# Nanobody mutations against the transposon-encoded protein TnpV

The target was the transposon-encoded protein TnpV from Tumebacillus.

Target sequence: MNEFNQSPFTEAFAYDTRLGIYVLRPDLHWGQFSEADQKRIGSKWVLICSALTDRVADLEVQMMDALERMYSAKDEEEMHQLNNEMMEYASIACDLNILARKVYDDLAKAHF

Starting nanobody (VHH), numbered sequentially along the chain: QVQLVETGGGSVQAGDSLTLSCAASERSGIIMMMGWYRQVPGKEREPVAALKVDDGSTNYADSVEGRFTISRDNAKNTMYLRMSSLKPEDTAVYYCAAWIRTPSDILLFYWGQGTQVTVSS

All structures and binding outcomes below were predicted by a computational model, and none was measured in an assay.

## Candidate 1: D105->L

D105->L replaced an acidic CDR3 residue with a hydrophobic one. The starting design, which was the first incumbent, could not be placed reliably on the target, so D105 had no known partners. The mutant was predicted to be a weaker hit than the incumbent. Its placement was also uncertain, leaving no contacts to explain the result.

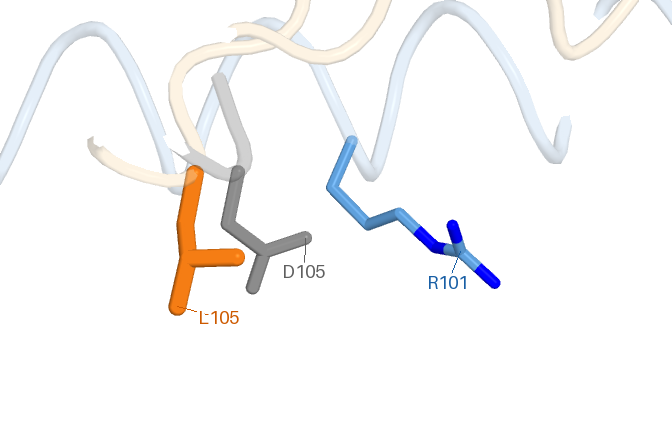
D105->L beside target R101, with the old side chain in gray, the new one in orange and target residues in blue. Throughout, dashed lines are the polar contacts of just the one model drawn; only those that persist from model to model count as bonds in the text.

## Candidate 2: L51->A + Y110->N

L51->A shortened a CDR2 side chain, and Y110->N exchanged a CDR3 aromatic ring for a small amide. Neither original residue had assignable contacts. With both mutations applied, predicted binding went down. No dependable binding mode emerged, and the two effects could not be separated.

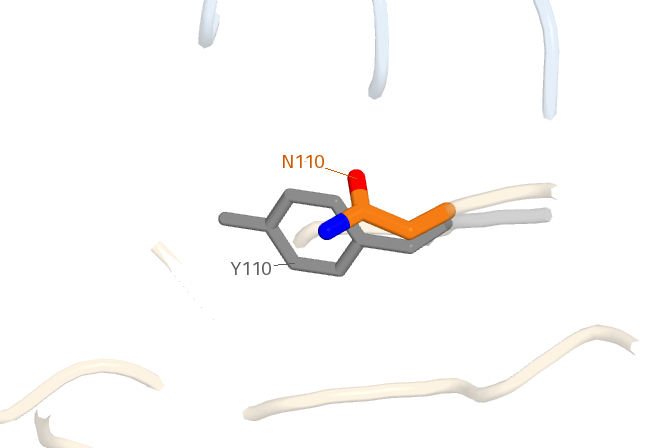
Y110->N, with the old binder laid onto the new pose and no target residue close enough to draw.

## Candidate 3: I106->H + L108->E

I106->H + L108->E made two aliphatic CDR3 positions polar, neither having known target partners. After these mutations, the modelled affinity was lower. The complex remained ill-defined. Removing hydrophobic surface from the loop may have been unfavorable, although no contacts were available to support this.

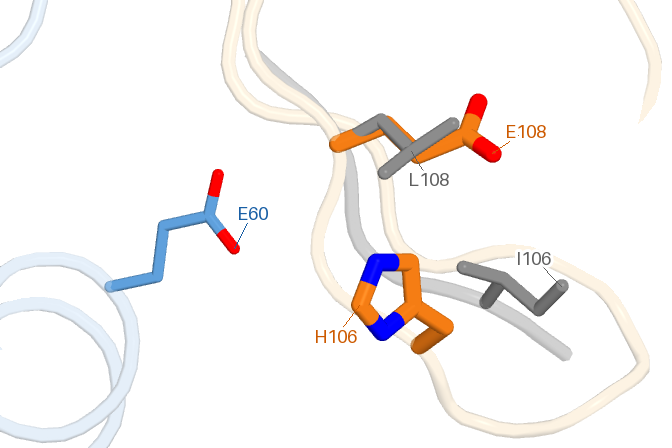
I106->H + L108->E near target E60, with the old binder laid onto the new pose.

## Candidate 4: I106->P

I106->P put proline at the same CDR3 position, where the contacts of isoleucine were undetermined. Under this variant, interaction with the target was predicted to be disfavored. The binder again found no reliable placement. Proline restricts the backbone and offers little side-chain reach, either of which could have mattered.

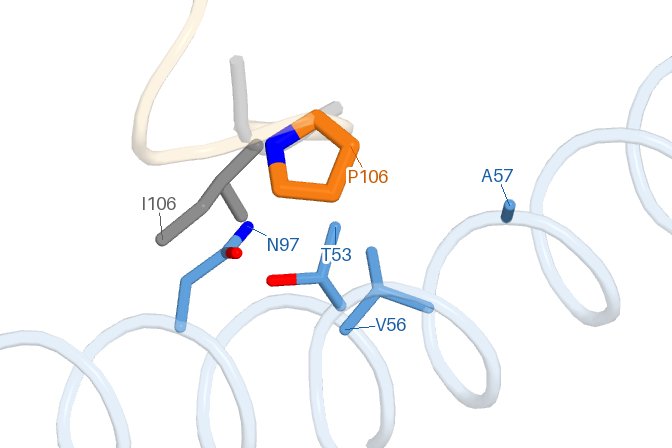
I106->P near target T53, V56, A57 and N97, with the old binder laid onto the new pose.

## Candidate 5: I106->W

I106->W replaced that isoleucine, still without defined partners, with a large aromatic residue. The variant was a keeper, predicted to bind the target better, and became the incumbent. A well-defined complex appeared, with binder W106 lying against target V56, A93, L96 and N97. The broad indole ring probably covered this mostly nonpolar helical patch more fully than isoleucine could, anchoring CDR3.

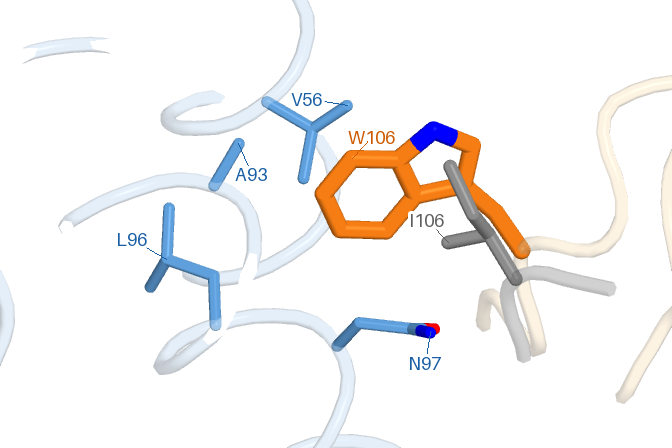
I106->W with target V56, A93, L96 and N97.

## Candidate 6: A50->Y

A50->Y enlarged a CDR2 residue whose methyl group rested against F112, the target's C-terminal residue. This binder was a weaker predicted hit than the incumbent, and the model could no longer position it with confidence. Since alanine already reached the target, there was probably too little room for a tyrosine ring.

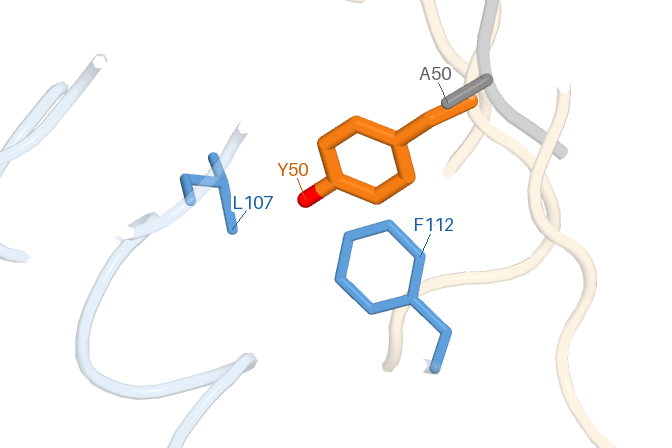
A50->Y with target L107 and F112.

## Candidate 7: A50->S + S57->T + L108->F

A50->S + S57->T + L108->F altered both CDR2 and CDR3. Binder A50 had contacted target F112, binder S57 had grazed the same ring, and binder L108 had sat against target T53 and V56. When the three mutations were applied, computed binding went down. The binding mode became uncertain. Added polarity at position 50 or added bulk at 108 could have disturbed the fit, but neither was tested alone.

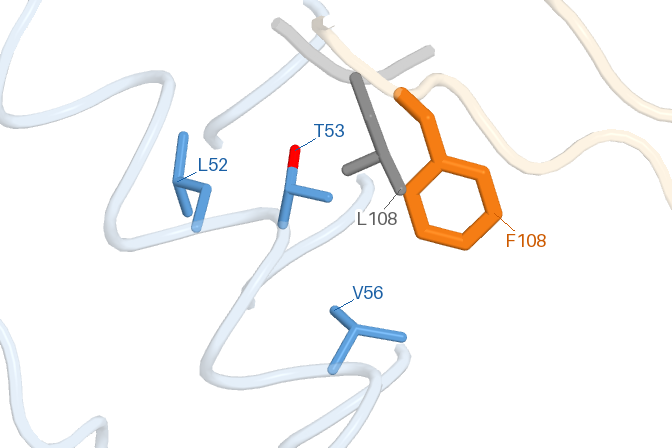
L108->F with target L52, T53 and V56.

## Candidate 8: L107->R

L107->R introduced a positive charge in CDR3, where leucine had leaned on target Y104. After the mutation, predicted affinity was lower, and no reliable complex was obtained. Arginine may have been a poorer nonpolar partner for the target's ring, and may also have been repelled by nearby target R101.

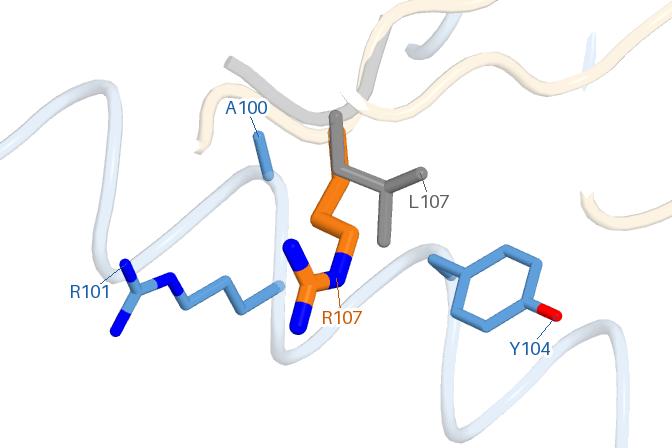
L107->R with target A100, R101 and Y104.

## Candidate 9: M32->I + S57->V + L108->S

M32->I + S57->V + L108->S changed all three CDRs. Binder M32 had contacted target Y104, binder S57 had brushed target F112, and binder L108 had met target T53 and V56. Under this variant, the modelled interaction was strongly disfavored. The binder lost its defined placement. Serine removed most of the nonpolar surface at position 108, and isoleucine added branching at 32, so simultaneous damage to separate contact patches was a plausible cause.

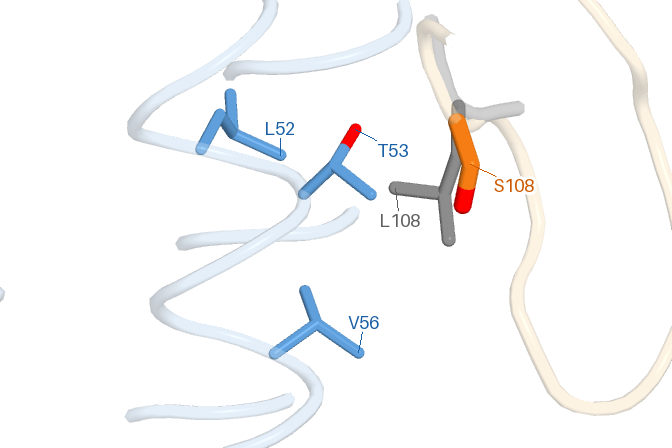
L108->S near target L52, T53 and V56, with the variant laid onto the earlier design's pose.

## Candidate 10: S57->K

S57->K lengthened the CDR2 residue that made only marginal contact with target F112. With better predicted binding, the variant was a keeper and replaced the incumbent. Binder K57 now lay against target F112, and binder K52 gained a contact with target A108. No salt bridge accompanied the change, so the benefit probably came from the hydrocarbon portion of lysine reaching a ring that serine could scarcely cover.

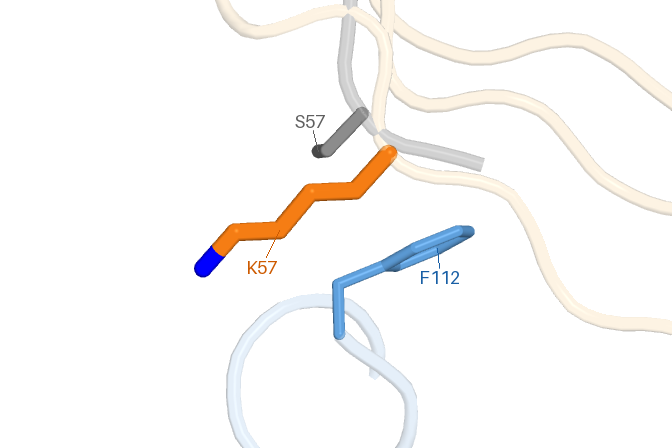
S57->K with target F112.

## Candidate 11: K57->S + W106->R

K57->S + W106->R restored serine at the position contacting target F112 and replaced the tryptophan that covered target V56, A93, L96 and N97. The resulting binder was predicted to be a much weaker hit than the incumbent. Its position on the target became unreliable. Serine 57 had been compatible with a defined complex in candidate 5, which pointed to the charged arginine on a largely nonpolar patch as the likelier cause.

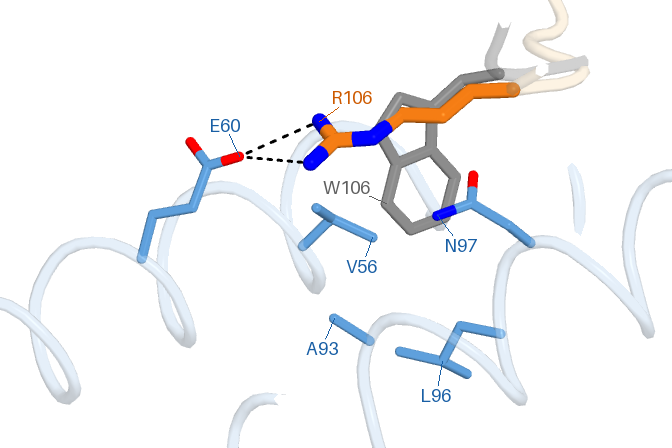
W106->R with target V56, E60, A93, L96 and N97.

## Candidate 12: M32->Y

M32->Y changed a CDR1 residue that both rested against target Y104 and hydrogen-bonded to it through the binder's backbone. With this mutation applied, predicted binding fell sharply, and the complex was no longer well defined. Flexible methionine probably adapted to the target's ring in a way that a rigid, bulkier tyrosine could not.

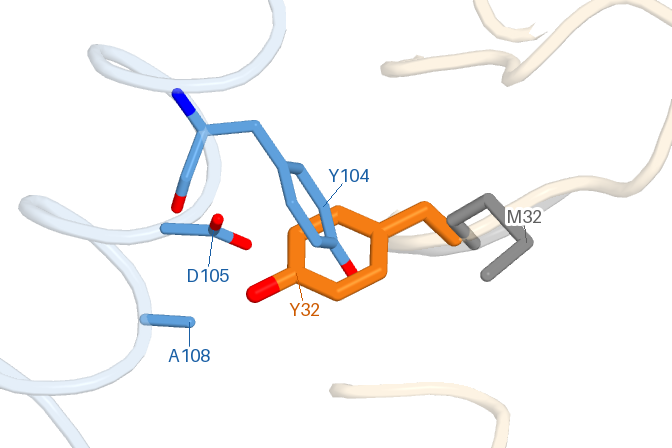
M32->Y near target Y104, D105 and A108, with the variant laid onto the earlier design's pose.

## Candidate 13: M34->V + L107->Y

M34->V + L107->Y paired a CDR1 position that had no persistent target contact with a CDR3 position that touched target R101 and Y104. After these mutations, computed affinity was higher, and the candidate became the incumbent.

Binder Y107 kept both partners, reached target A100 and formed a hydrogen bond from its backbone to target N97, while binder V34 stayed out of the interface. Binder W111 gained target L47, whereas binder E44, K52 and W99 lost contacts with target K44, A108 and V103, respectively. The ring's wider coverage of the helix was the likeliest source of the gain, although an indirect effect of valine could not be excluded.

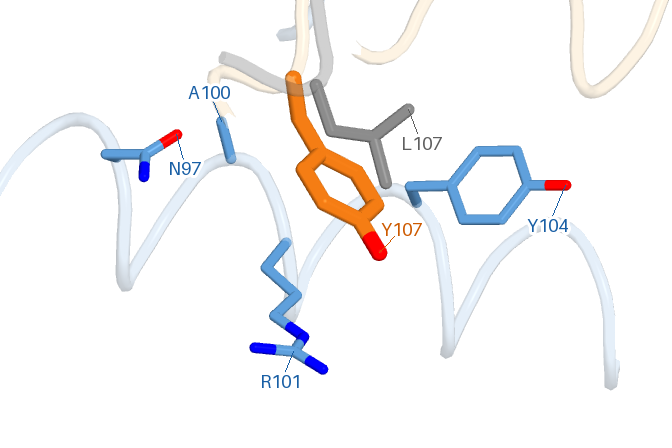
L107->Y with target N97, A100, R101 and Y104.

## Candidate 14: G29->S + N59->D + P103->A

G29->S + N59->D + P103->A included two positions, 29 in CDR1 and 103 in CDR3, with no lasting target contact. In CDR2, N59 had touched target H111 and F112 and hydrogen-bonded to the backbone of that histidine. Under this variant, the predicted interaction was favored, and all three mutations were carried forward.

Binder D59 gave up target F112 but stayed against target H111, with a hydrogen bond now directed to the side chain. Binder M33 gained target L107, binder A50 gained target H111, and binder W99 lost target C49. A carboxylate is a good acceptor for a histidine NH, which may explain the improvement. Binder S29 and A103 made no regular contacts but could have altered loop shape.

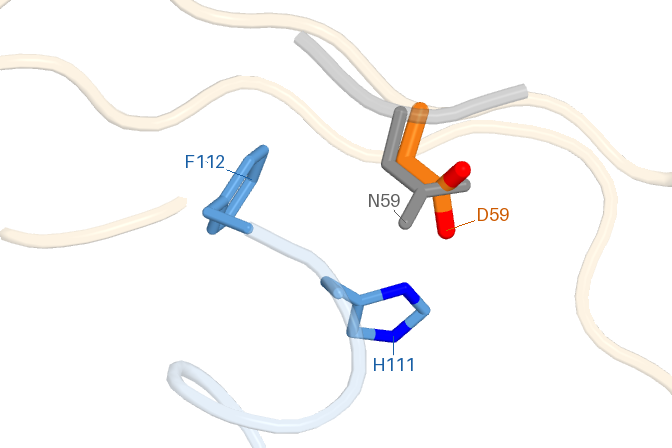
N59->D with target H111 and F112.

## Candidate 15: Y107->P

Y107->P replaced the CDR3 residue that covered target A100, R101 and Y104 and bonded through its backbone to target N97. The variant was dropped, as it was predicted to bind far worse. No dependable placement remained. Proline lacks both the aromatic surface and a backbone NH, so it probably disrupted side-chain contact and hydrogen bonding together.

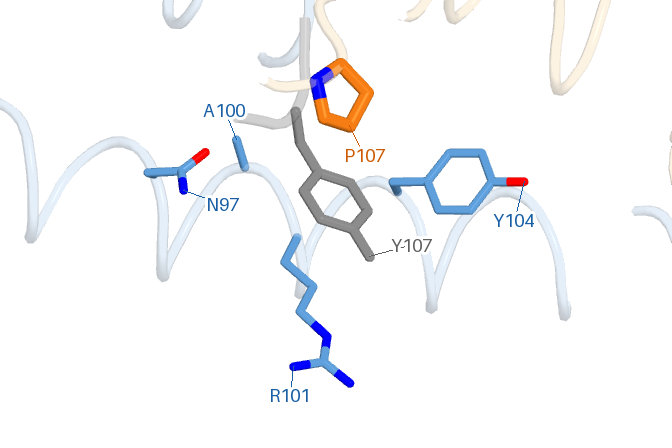
Y107->P near target N97, A100, R101 and Y104, with the variant laid onto the earlier design's pose.

## Candidate 16: K57->S + D59->N + W106->L

K57->S + D59->N + W106->L reverted the CDR2 residues contacting target F112 and H111 and shrank the CDR3 residue then contacting target A93 and N97. This binder was a weaker predicted hit than the incumbent.

The complex stayed well defined. Binder S57 still touched target F112, binder N59 resumed its earlier contacts, and binder L106 kept target N97 but not A93. Binder A50 lost target H111, while binder W99 regained target C49 and binder D105 formed a salt bridge with target R101. These additions apparently did not offset the losses, which could not be ranked individually.

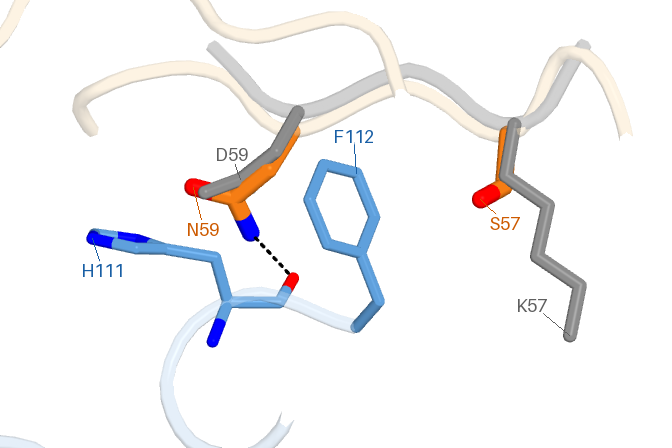
D59->N and K57->S with target H111 and F112.

## Candidate 17: D59->P + Y107->F

D59->P + Y107->F removed the carboxylate bonded to target H111 and the hydroxyl of the residue engaging target N97, A100, R101 and Y104. When both were applied, modelled binding went down steeply.

Binder F107 preserved all the tyrosine's contacts, but binder P59 left target H111 for F112, and its surroundings rearranged. Binder A50 likewise shifted from target H111 to F112, which binder P47 also reached. Binder M33 and K52 lost that ring, and the lysine instead bonded to the backbone of target A108. This pattern suggested proline as the main cause, although the hydroxyl's contribution was not isolated.

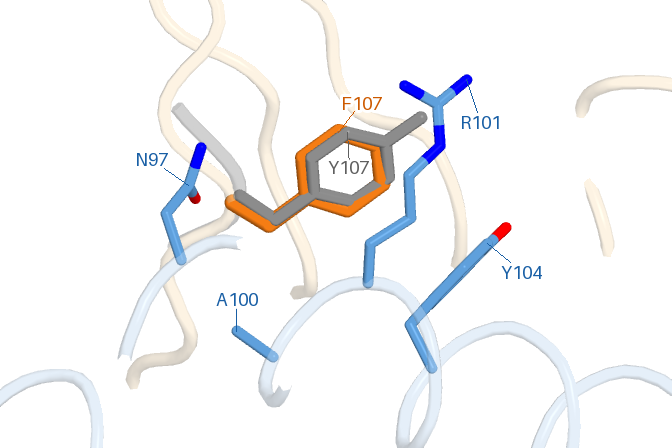
Y107->F with target N97, A100, R101 and Y104.

## Candidate 18: W106->T + Y110->L

W106->T + Y110->L removed two CDR3 rings, the first contacting target A93 and N97 and the second target T53. After these mutations, predicted affinity was much lower, and the binder could not be placed reliably. Threonine was probably too small to substitute for tryptophan, but the leucine may also have contributed.

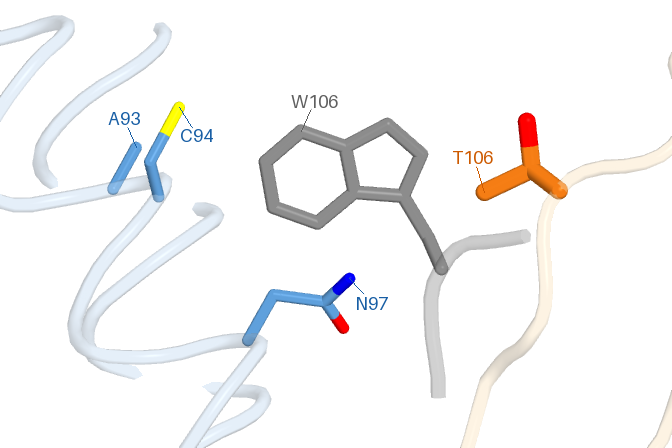
W106->T near target A93, C94 and N97, with the variant laid onto the earlier design's pose.

## Best design and target preferences

Candidate 14 was the best design overall, carrying G29->S + M34->V + S57->K + N59->D + P103->A + I106->W + L107->Y. It was predicted to bind far better than the starting nanobody, through a confidently modelled interface.

Final sequence: QVQLVETGGGSVQAGDSLTLSCAASERSSIIMMVGWYRQVPGKEREPVAALKVDDGKTDYADSVEGRFTISRDNAKNTMYLRMSSLKPEDTAVYYCAAWIRTASDWYLFYWGQGTQVTVSS

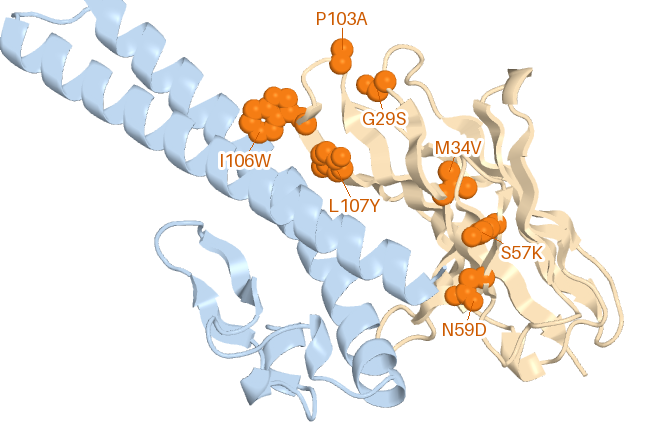
The whole final complex, with the target in pale blue, the binder in pale orange and side chains differing from the start as orange spheres.

The predictions favored an aromatic-rich CDR3 laid across the target's helices. Tryptophan at binder position 106, against target A93 and N97, had the clearest support. An aromatic ring at 107 suited target A100, R101 and Y104, and the backbones of binder residues 105 and 107 bonded to target N97. Binder L108, F109 and Y110 engaged target T53, with the phenylalanine also covering target V46, C49 and S50. Binder W99 spanned target V46, Y104 and L107, while framework Y37 and W111 met target V46 and framework E44 paired with target K44. Of these supporting residues, only L108 and Y110 were varied, and never alone.

Toward the target's C-terminus, the predictions favored flexible methionine at binder position 32 against target Y104, small alanine at 50 and long-chain lysine at 57 against target F112. Aspartate at 59 appeared to suit target H111, although it was introduced only in combination.

The substitutions to avoid, by the same predictions, were tyrosine at binder position 32 or 50, proline at 106 or 107, and arginine at 107. Combined mutations also argued, less directly, against proline at 59 and against small or charged side chains at 106 and 108.